# Tuning a minibinder against an acyl carrier protein

The target was the acyl carrier protein of Corynebacterium pseudodiphtheriticum: MIDSAEFQRFLLEEKERITEEPFAGTEIDESTSLKDELGLDSLALLELCLVINQKYGTDISDRHTEYLSTVGDLIRVANETLPGKQFERGHSC

The starting design was an 89-residue minibinder: MSARELLLETLREIAGGDEVGFEFARETGLRALREVSPSASVFEATRAALRAVYASMVLAAMRGDREIGRFFRRNRRKMREADRRLAAQ

Predicted structure:
């Protein structure tokens, strides 16, 4: 499982690098909007997912990005696609 | 100047001498242009195609394409700058 506080710090650092715009606030939480509060358009969000996959070994895809609204959504999908978790889909009844 | 011509000039500027990255971007961008609204301005159509190219390179990198991933990392800033310029038109 991904540590939420560590993830939030990583997300802010990468968001600033990707967008080249500093985050005006001091903190985020799981309800923070990716688009409205962090300023991530669809391309920046897709790029952010790439760097998350590289850091944590997750497998977030473009399909997931259509439904990502908040930081909490992103944490959830990252945890769902961690190595070992992905095999749950292969055991459909 | 047509959206096709503007797109190809923009992609050439981004790619420099990297022919593999340019060919991937050209094929992807021209395909995306076929699906843009015929009522779009030249700048809107070019931007839509450029954004499709950007997304396709990120997806290729996600799937482990080392050549396209390297091209994307080297040129992502130039692509973002071009996107901003096209948006400002």
């Amino acid at each position: 499982m991904i540590d939420s506080a560590e993830f939030q710090r990583f997300l802010l650092e990468e968001k600033e690098r990707i967008t080249e715009e500093p985050f005006a606030g001091t903190e985020i939480d799981e309800s923070t909007s990716l688009k409205d509060e962090l300023g991530l358009d669809s391309l920046a969000l897709l790029e952010l997912c790439l760097v998350i996959n590289q850091k944590y070994g997750t497998d977030i895809s473009d399909r997931h990005t259509e439904y990502l609204s908040t930081v909490g959504d992103l944490i959830r999908v990252a945890n769902e696609t961690l190595p070992g978790k992905q095999f749950e889909r292969g055991h459909s009844c | 100047m047509s959206a096709r011509e503007l797109l190809l000039e923009t992609l050439r500027e981004i790619a420099g001498g990297d022919e593999v990255g340019f060919e991937f971007a050209r094929e992807t961008g021209l395909r995306a242009l076929r699906e843009v609204s015929p009522s779009a301005s030249v700048f809107e159509a070019t931007r839509a195609a450029l954004r499709a190219v950007y997304a396709s390179m990120v997806l290729a990198a996600m799937r482990g394409d080392r050549e396209i991933g390297r091209f994307f990392r080297r040129n992502r800033r130039k692509m973002r700058e071009a996107d901003r310029r096209l948006a400002a038109q």

The site on the target combined a nonpolar patch, made of Leu43, Leu46 and Leu50, with the acidic side chains of Glu20, Asp41 and Glu47. The binder's third helix lay against the leucines, while its fourth presented a phenylalanine and a row of arginines.

Every structure and every verdict on binding here came from computation, not measurement. In each round, a script mutated the best design so far, called the reference, and mutations were carried forward only if the variant improved on it.

## Round 1: Positions 51 and 54

The binder received tryptophan in place of Arg51 and alanine in place of Tyr54. Both original residues touched the target's Leu43; the arginine also formed a salt bridge with its Asp41, and the tyrosine a hydrogen bond with its Glu47.

The variant underperformed in silico. Both replacements still reached Leu43, but the bonds to the two acids were gone. Those losses probably hurt, though neither mutation could be blamed individually.

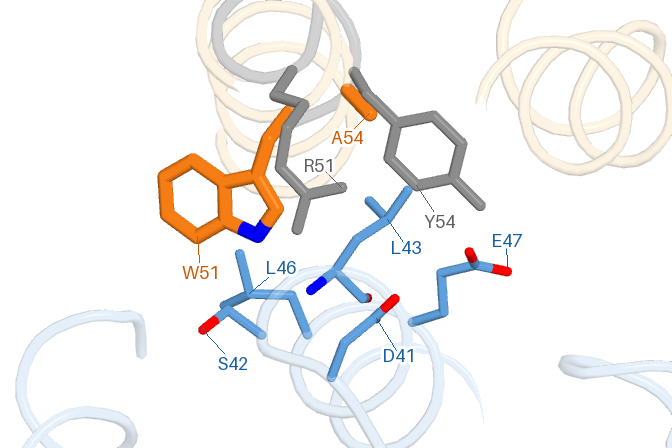
Tryptophan in place of Arg51 and alanine in place of Tyr54, with old side chains gray, new ones orange, and target residues, including Asp41, Leu43 and Glu47, blue. In every panel, a dashed line is a polar contact in that particular model; the text follows the consensus of the predictions, so the two can differ.

## Round 2: Positions 54 and 58

Next came proline in place of Tyr54 and alanine in place of Val58. The tyrosine had contacted the target's Leu43 and Glu47, the valine its Leu46 and Leu50.

By the model, this design was less likely to bind. It could not be placed reliably on the target. Proline may have disrupted the third helix, and alanine offered less surface for packing.

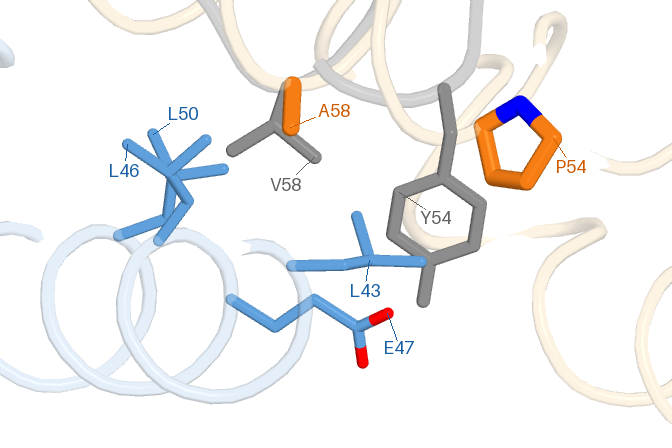
Proline in place of Tyr54 and alanine in place of Val58, with target Leu43, Leu46, Glu47 and Leu50.

## Round 3: Position 80

Aspartate went in place of Arg80, a fourth-helix residue that hydrogen-bonded to the backbone of the target's Ile18.

The mutation was predicted to destabilize the complex. Aspartate found no lasting partner, and the binder shifted, taking its Arg51 and Tyr54 off the target's Leu43. A short, negative side chain probably suited this acidic surface poorly.

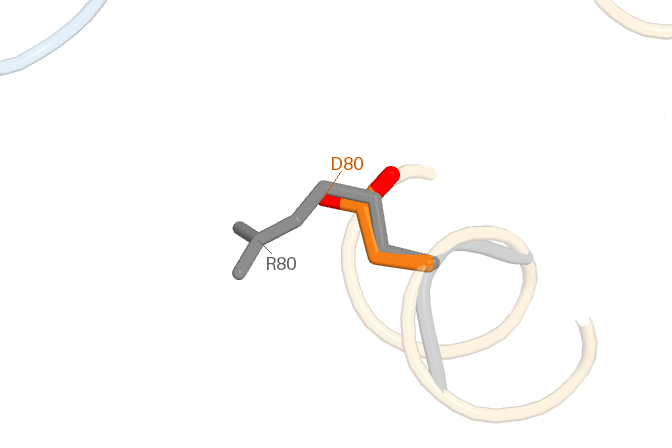
Aspartate in place of Arg80, with the old binder overlaid on the new pose.

## Round 4: Position 79

This round put leucine in place of Met79, which sat on the fourth helix without consistently touching the target.

The variant performed about the same in silico, and the reference stayed. Leucine also made no regular contact, which may explain why exchanging these nonpolar residues mattered little.

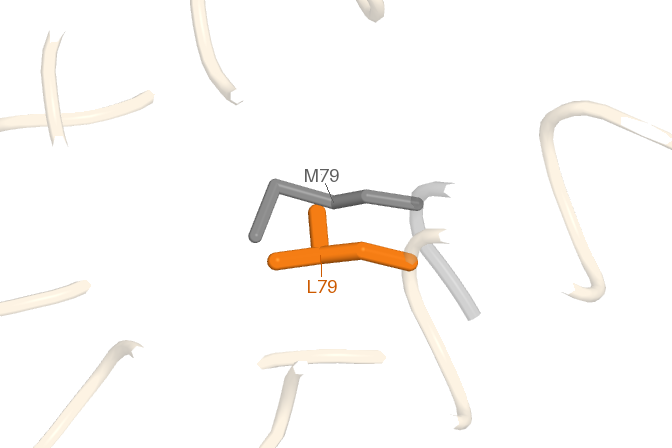
Leucine in place of the binder's Met79.

## Round 5: Positions 61 and 72

Leucine in place of Ala61 was paired with tyrosine in place of Phe72. The alanine had rested against the target's Leu50, the phenylalanine against its Glu47.

The pair underperformed the reference in silico. Tyrosine kept the Glu47 contact and added a hydrogen bond, while leucine only grazed Leu50. Extra bulk at either position may have fitted poorly, but the contacts did not settle the cause.

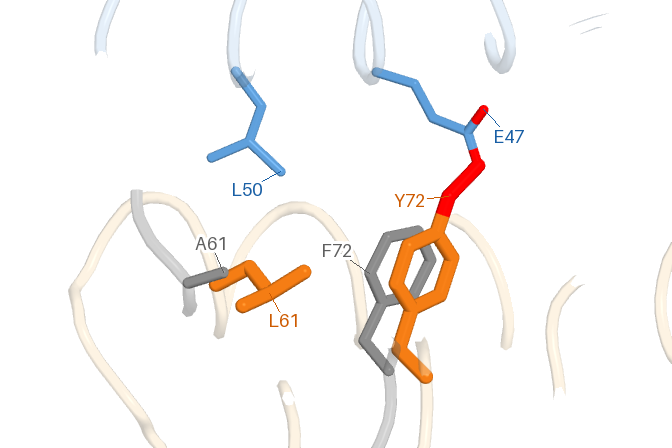
Leucine in place of Ala61 and tyrosine in place of Phe72, with target Glu47 and Leu50.

## Round 6: Positions 58 and 76

The mutations were leucine in place of Val58 and glutamine in place of Arg76. The valine had touched the target's Leu46 and Leu50. The arginine, though near the target's like-charged Arg17, had formed a salt bridge with its Glu47 and a hydrogen bond to its Ile18 backbone.

Together they were predicted to destabilize the complex severely, and no trustworthy pose emerged. The lost positive charge was a plausible cause, as was crowding by the larger leucine.

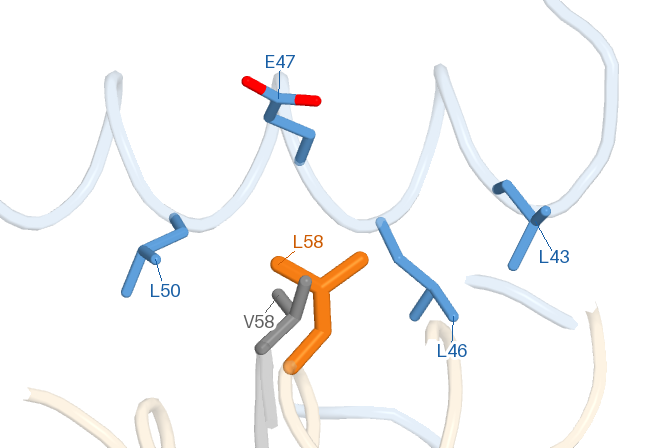
Leucine in place of Val58, with target Leu43, Leu46, Glu47 and Leu50.

## Round 7: Position 80

Asparagine was tried in place of Arg80, the hydrogen-bond partner of the target's Ile18 backbone.

The model rated the variant less likely to bind. Asparagine held no steady contact, and the binder's Arg51 and Val58 lost the target's Asp41 and Leu50, respectively. Since a neutral residue also fell short here, arginine's reach or positive charge probably mattered.

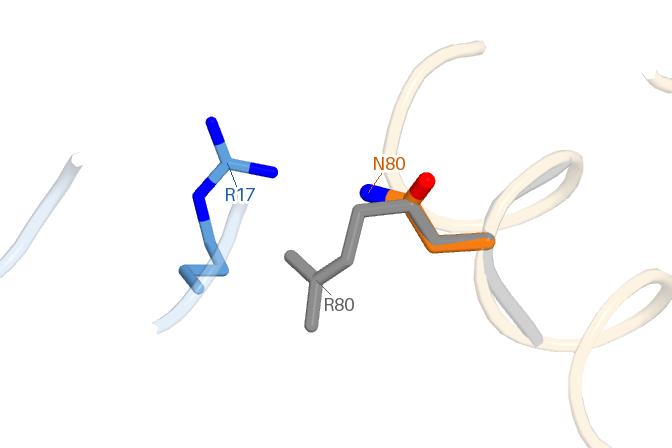
Asparagine in place of Arg80 near target Arg17, with the old binder overlaid on the new pose.

## Round 8: Position 72

The binder took asparagine in place of Phe72, whose ring lay against the target's Glu47.

In silico, this design underperformed. Its placement was too uncertain to assign contacts, but a small polar amide probably could not replace the ring's broad packing surface.

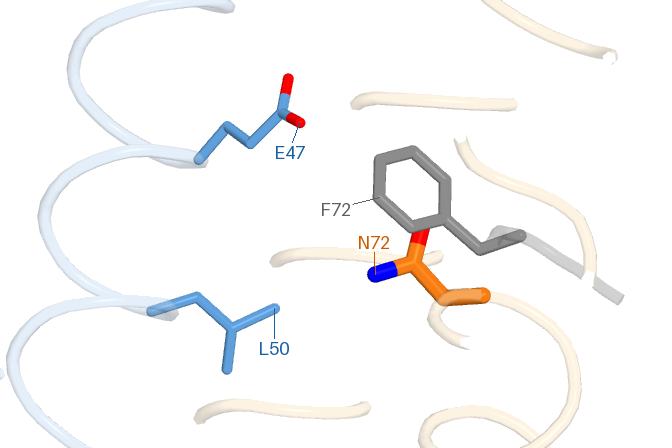
Asparagine in place of Phe72, with target Glu47 and Leu50.

## Round 9: Position 72

Histidine in place of Phe72 set a different ring at the same contact with the target's Glu47.

The change was predicted to destabilize the complex. Histidine hydrogen-bonded to Glu47 and touched the target's Leu50, but the binder's Arg76 lost its packing against Glu47 and its bond to the target's Ile18. All three substitutions suggested that this position preferred a fully nonpolar ring.

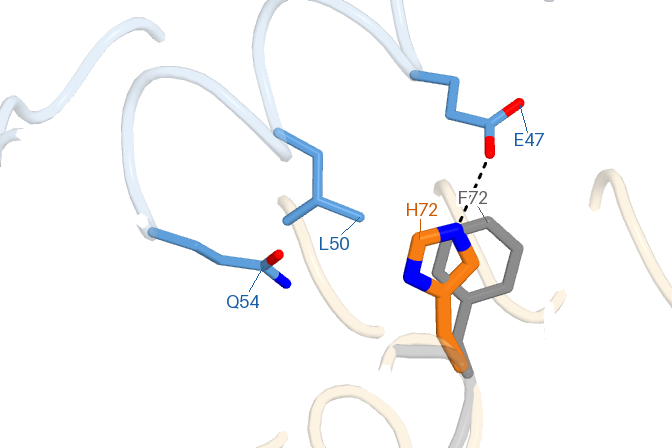
Histidine in place of Phe72 near target Glu47, Leu50 and Gln54, with the old binder overlaid on the new pose.

## Round 10: Positions 51 and 59

The third helix received valine in place of Arg51 and arginine in place of Leu59. Arg51 had engaged the target's Asp41 and Leu43, and Leu59 its Leu46 and Asp62.

This variant far outperformed the reference in silico and replaced it. Valine kept the Leu43 contact, while the new arginine only brushed the target's Leu50. The binder shifted: its Val58 traded the target's Leu46 for Glu47, and its Met62 reached the target's Val51 and Gln54. Asp41 now paired with the binder's Arg80. The new seating probably explained the gain, though neither mutation was tested alone.

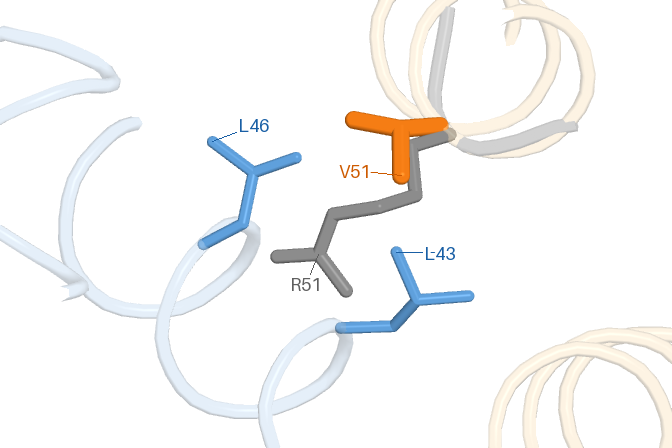
Valine in place of Arg51 near target Leu43 and Leu46, with the old binder overlaid on the new pose.

## Round 11: Position 80

Glutamate went in place of Arg80, which now touched the target's Thr19 and Leu43 and formed a salt bridge with its Asp41.

Binding became far less likely, by the model, with no dependable pose. The reversed charge presumably turned attraction to Asp41 into repulsion.

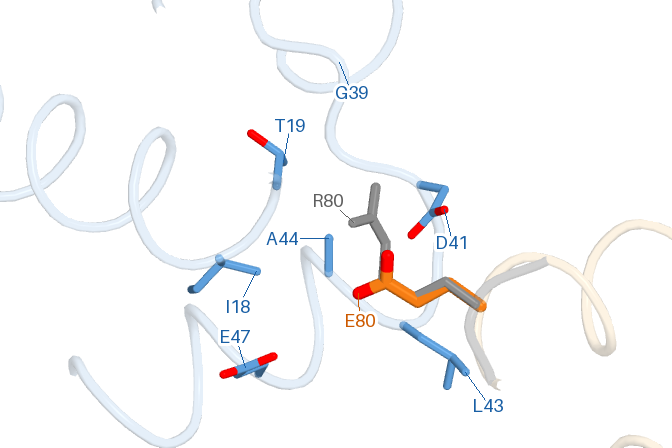
Glutamate in place of Arg80, overlaid on the earlier design's pose, with target residues including Thr19, Asp41 and Leu43.

## Round 12: Position 83

The fourth helix took valine in place of Asp83, which leaned against the target's Leu43.

A large destabilization of the complex was predicted. Although nonpolar, valine did not keep that contact. The binder slid toward the target's Leu46, and its Arg80 parted from the target's Asp41. Aspartate may have helped orient that arginine, one helical turn away.

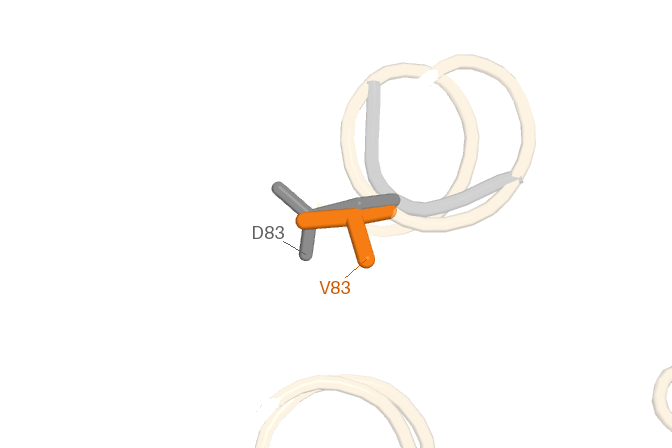
Valine in place of Asp83, with the old binder overlaid on the new pose.

## Round 13: Positions 51 and 79

Arginine returned in place of the binder's Val51, alongside phenylalanine in place of Met79. The valine had packed against the target's Leu43, which the methionine scarcely reached.

The variant underperformed badly in silico. Phenylalanine made no lasting contact. Arginine regained the target's Asp41, but the binder shifted and its Met62 left the target's Val51 and Gln54. That salt bridge may have favored the earlier seating.

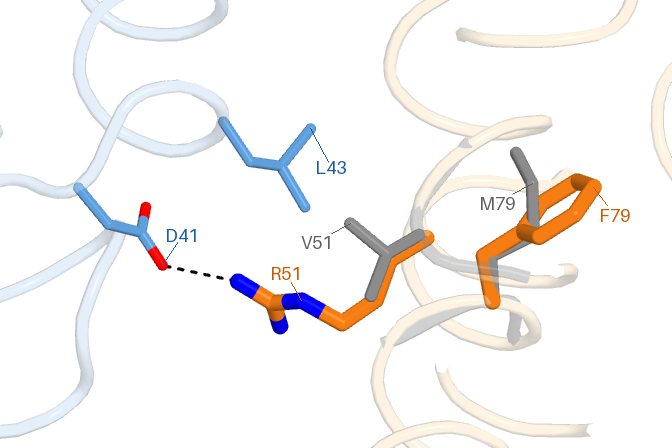
Arginine in place of Val51 and phenylalanine in place of Met79 near target Asp41 and Leu43, with the old binder overlaid on the new pose.

## Round 14: Positions 59 and 83

This round combined glutamine in place of Arg59, which skimmed the target's Leu50, with proline in place of Asp83, which touched its Leu43.

The model judged the design much less likely to bind. The binder adopted a different pose, with glutamine just grazing the target's Leu46 and proline lacking a steady partner. Proline may have distorted the fourth helix, though its effect was not isolated.

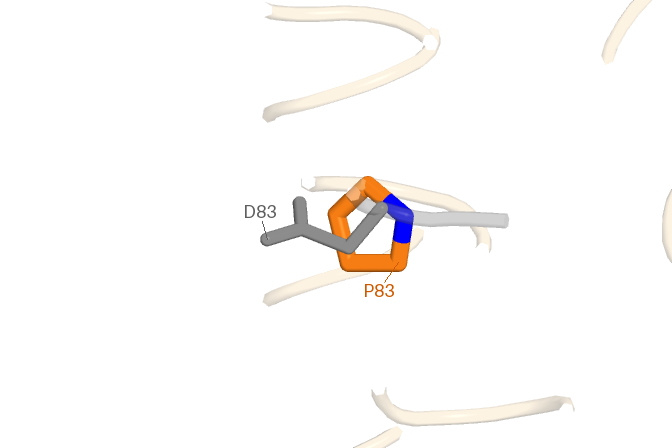
Proline in place of Asp83, with the old binder overlaid on the new pose.

## Round 15: Position 47

Tyrosine was put in place of the binder's Arg47, a third-helix residue in light contact with the target's Ser42.

It was predicted to destabilize the complex greatly. Tyrosine made no consistent contact, and the binder's Val58, Met62 and Arg80 lost the target's Glu47, Val51 and Asp41, respectively. The faint original contact hardly explained so large an effect; arginine's charge may have helped near this acidic site.

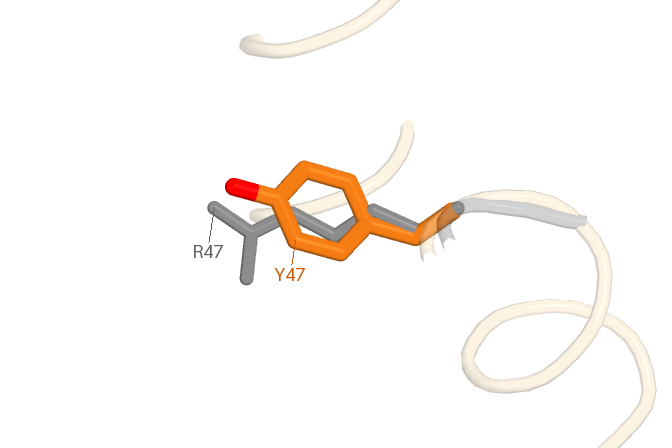
Tyrosine in place of Arg47, with the old binder overlaid on the new pose.

## Round 16: Position 61

Serine went in place of Ala61, a third-helix residue that no longer touched the target consistently.

The variant outperformed in silico and became the reference. Serine had no regular target partner either, so contacts did not explain the gain. A small polar group may simply have suited a more exposed position.

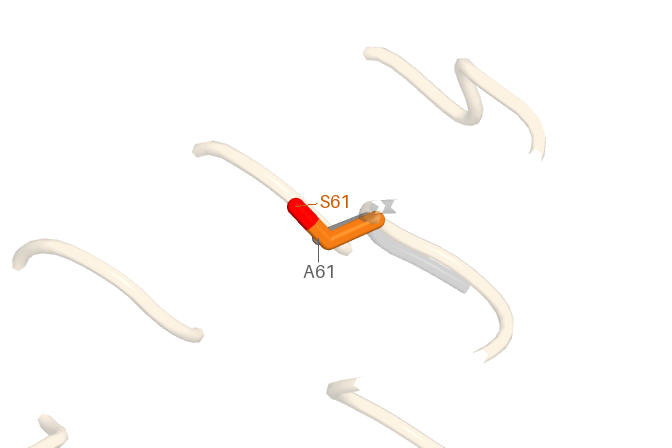
Serine in place of the binder's Ala61.

## Round 17: Position 77

The fourth helix received lysine in place of Arg77, which formed a salt bridge with the target's Glu20.

By the model, binding was about equally likely, and arginine was retained. Lysine did not maintain the bridge, suggesting it was dispensable, perhaps because the charge remained and the binder's Arg76 also paired with Glu20 in the reference.

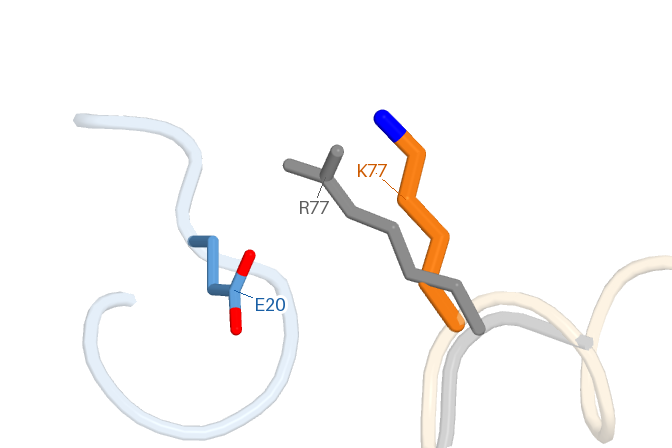
Lysine in place of Arg77, with target Glu20.

## Round 18: Positions 22 and 51

Tyrosine in place of Phe22 accompanied arginine in place of the binder's Val51. The second-helix phenylalanine had no steady contact, while the valine sat against the target's Leu43.

This design underperformed by a wide margin in silico. Tyrosine stayed unengaged. The binder's Arg51 and Arg59 formed salt bridges with the target's Asp41 and Asp62, but the pose shifted and its Met62 again left the target's Val51 and Gln54. As in round 13, this implicated Arg51 without isolating it.

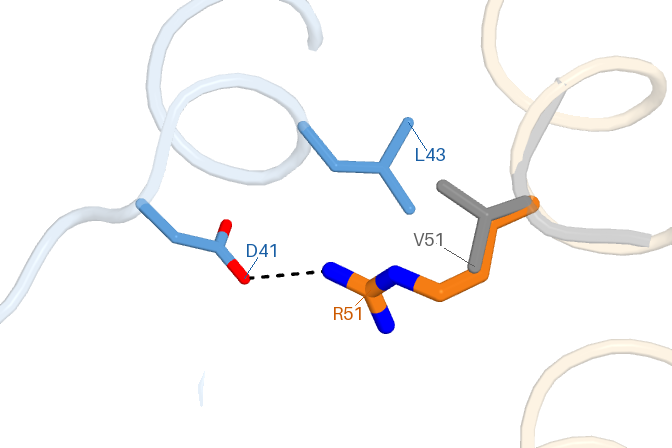
Arginine in place of Val51 near target Asp41 and Leu43, with the old binder overlaid on the new pose.

## What the target wanted

The best design came from round 16 and far outperformed the start in silico. It carried valine in place of Arg51, arginine in place of Leu59 and serine in place of Ala61.

Its sequence was: MSARELLLETLREIAGGDEVGFEFARETGLRALREVSPSASVFEATRAALVAVYASMVRASMRGDREIGRFFRRNRRKMREADRRLAAQ

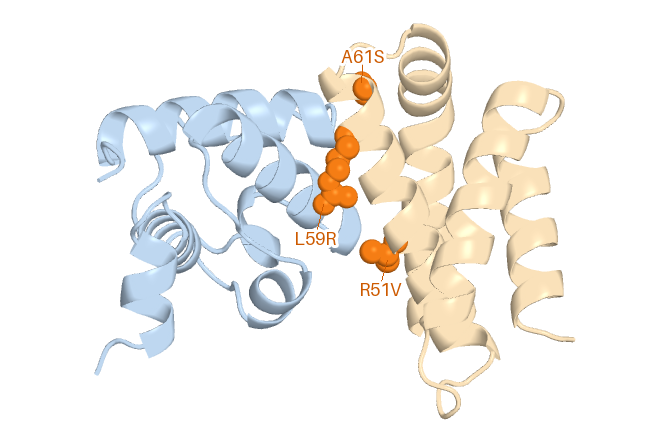
The final complex, with the target pale blue, the binder pale orange and side chains that differ from the start as orange spheres.

The predictions favored a largely nonpolar center. The binder's compact Val51 met the target's Leu43, its Val58 met Glu47 and Leu50, and its longer Met62 spanned the target's Leu50, Val51 and Gln54. Two binder rings, Tyr54 and Phe72, lay against the target's Glu47, with the tyrosine adding a hydrogen bond.

Around that center, they favored long, positive side chains. The binder's Arg76 paired with the target's Glu20 and Glu47, its Arg80 and Arg84 with Asp41, and its Arg47 hydrogen-bonded to the target's Ser42. Aspartate was preferred at binder position 83 and serine at 61, while 77 tolerated lysine.

The predictions argued against short or acidic residues at binder position 80, polar replacements for Phe72, and designs with proline in the contact helices or arginine restored at 51. Extra hydrogen bonds and salt bridges did not improve predicted binding when the surrounding packing was lost.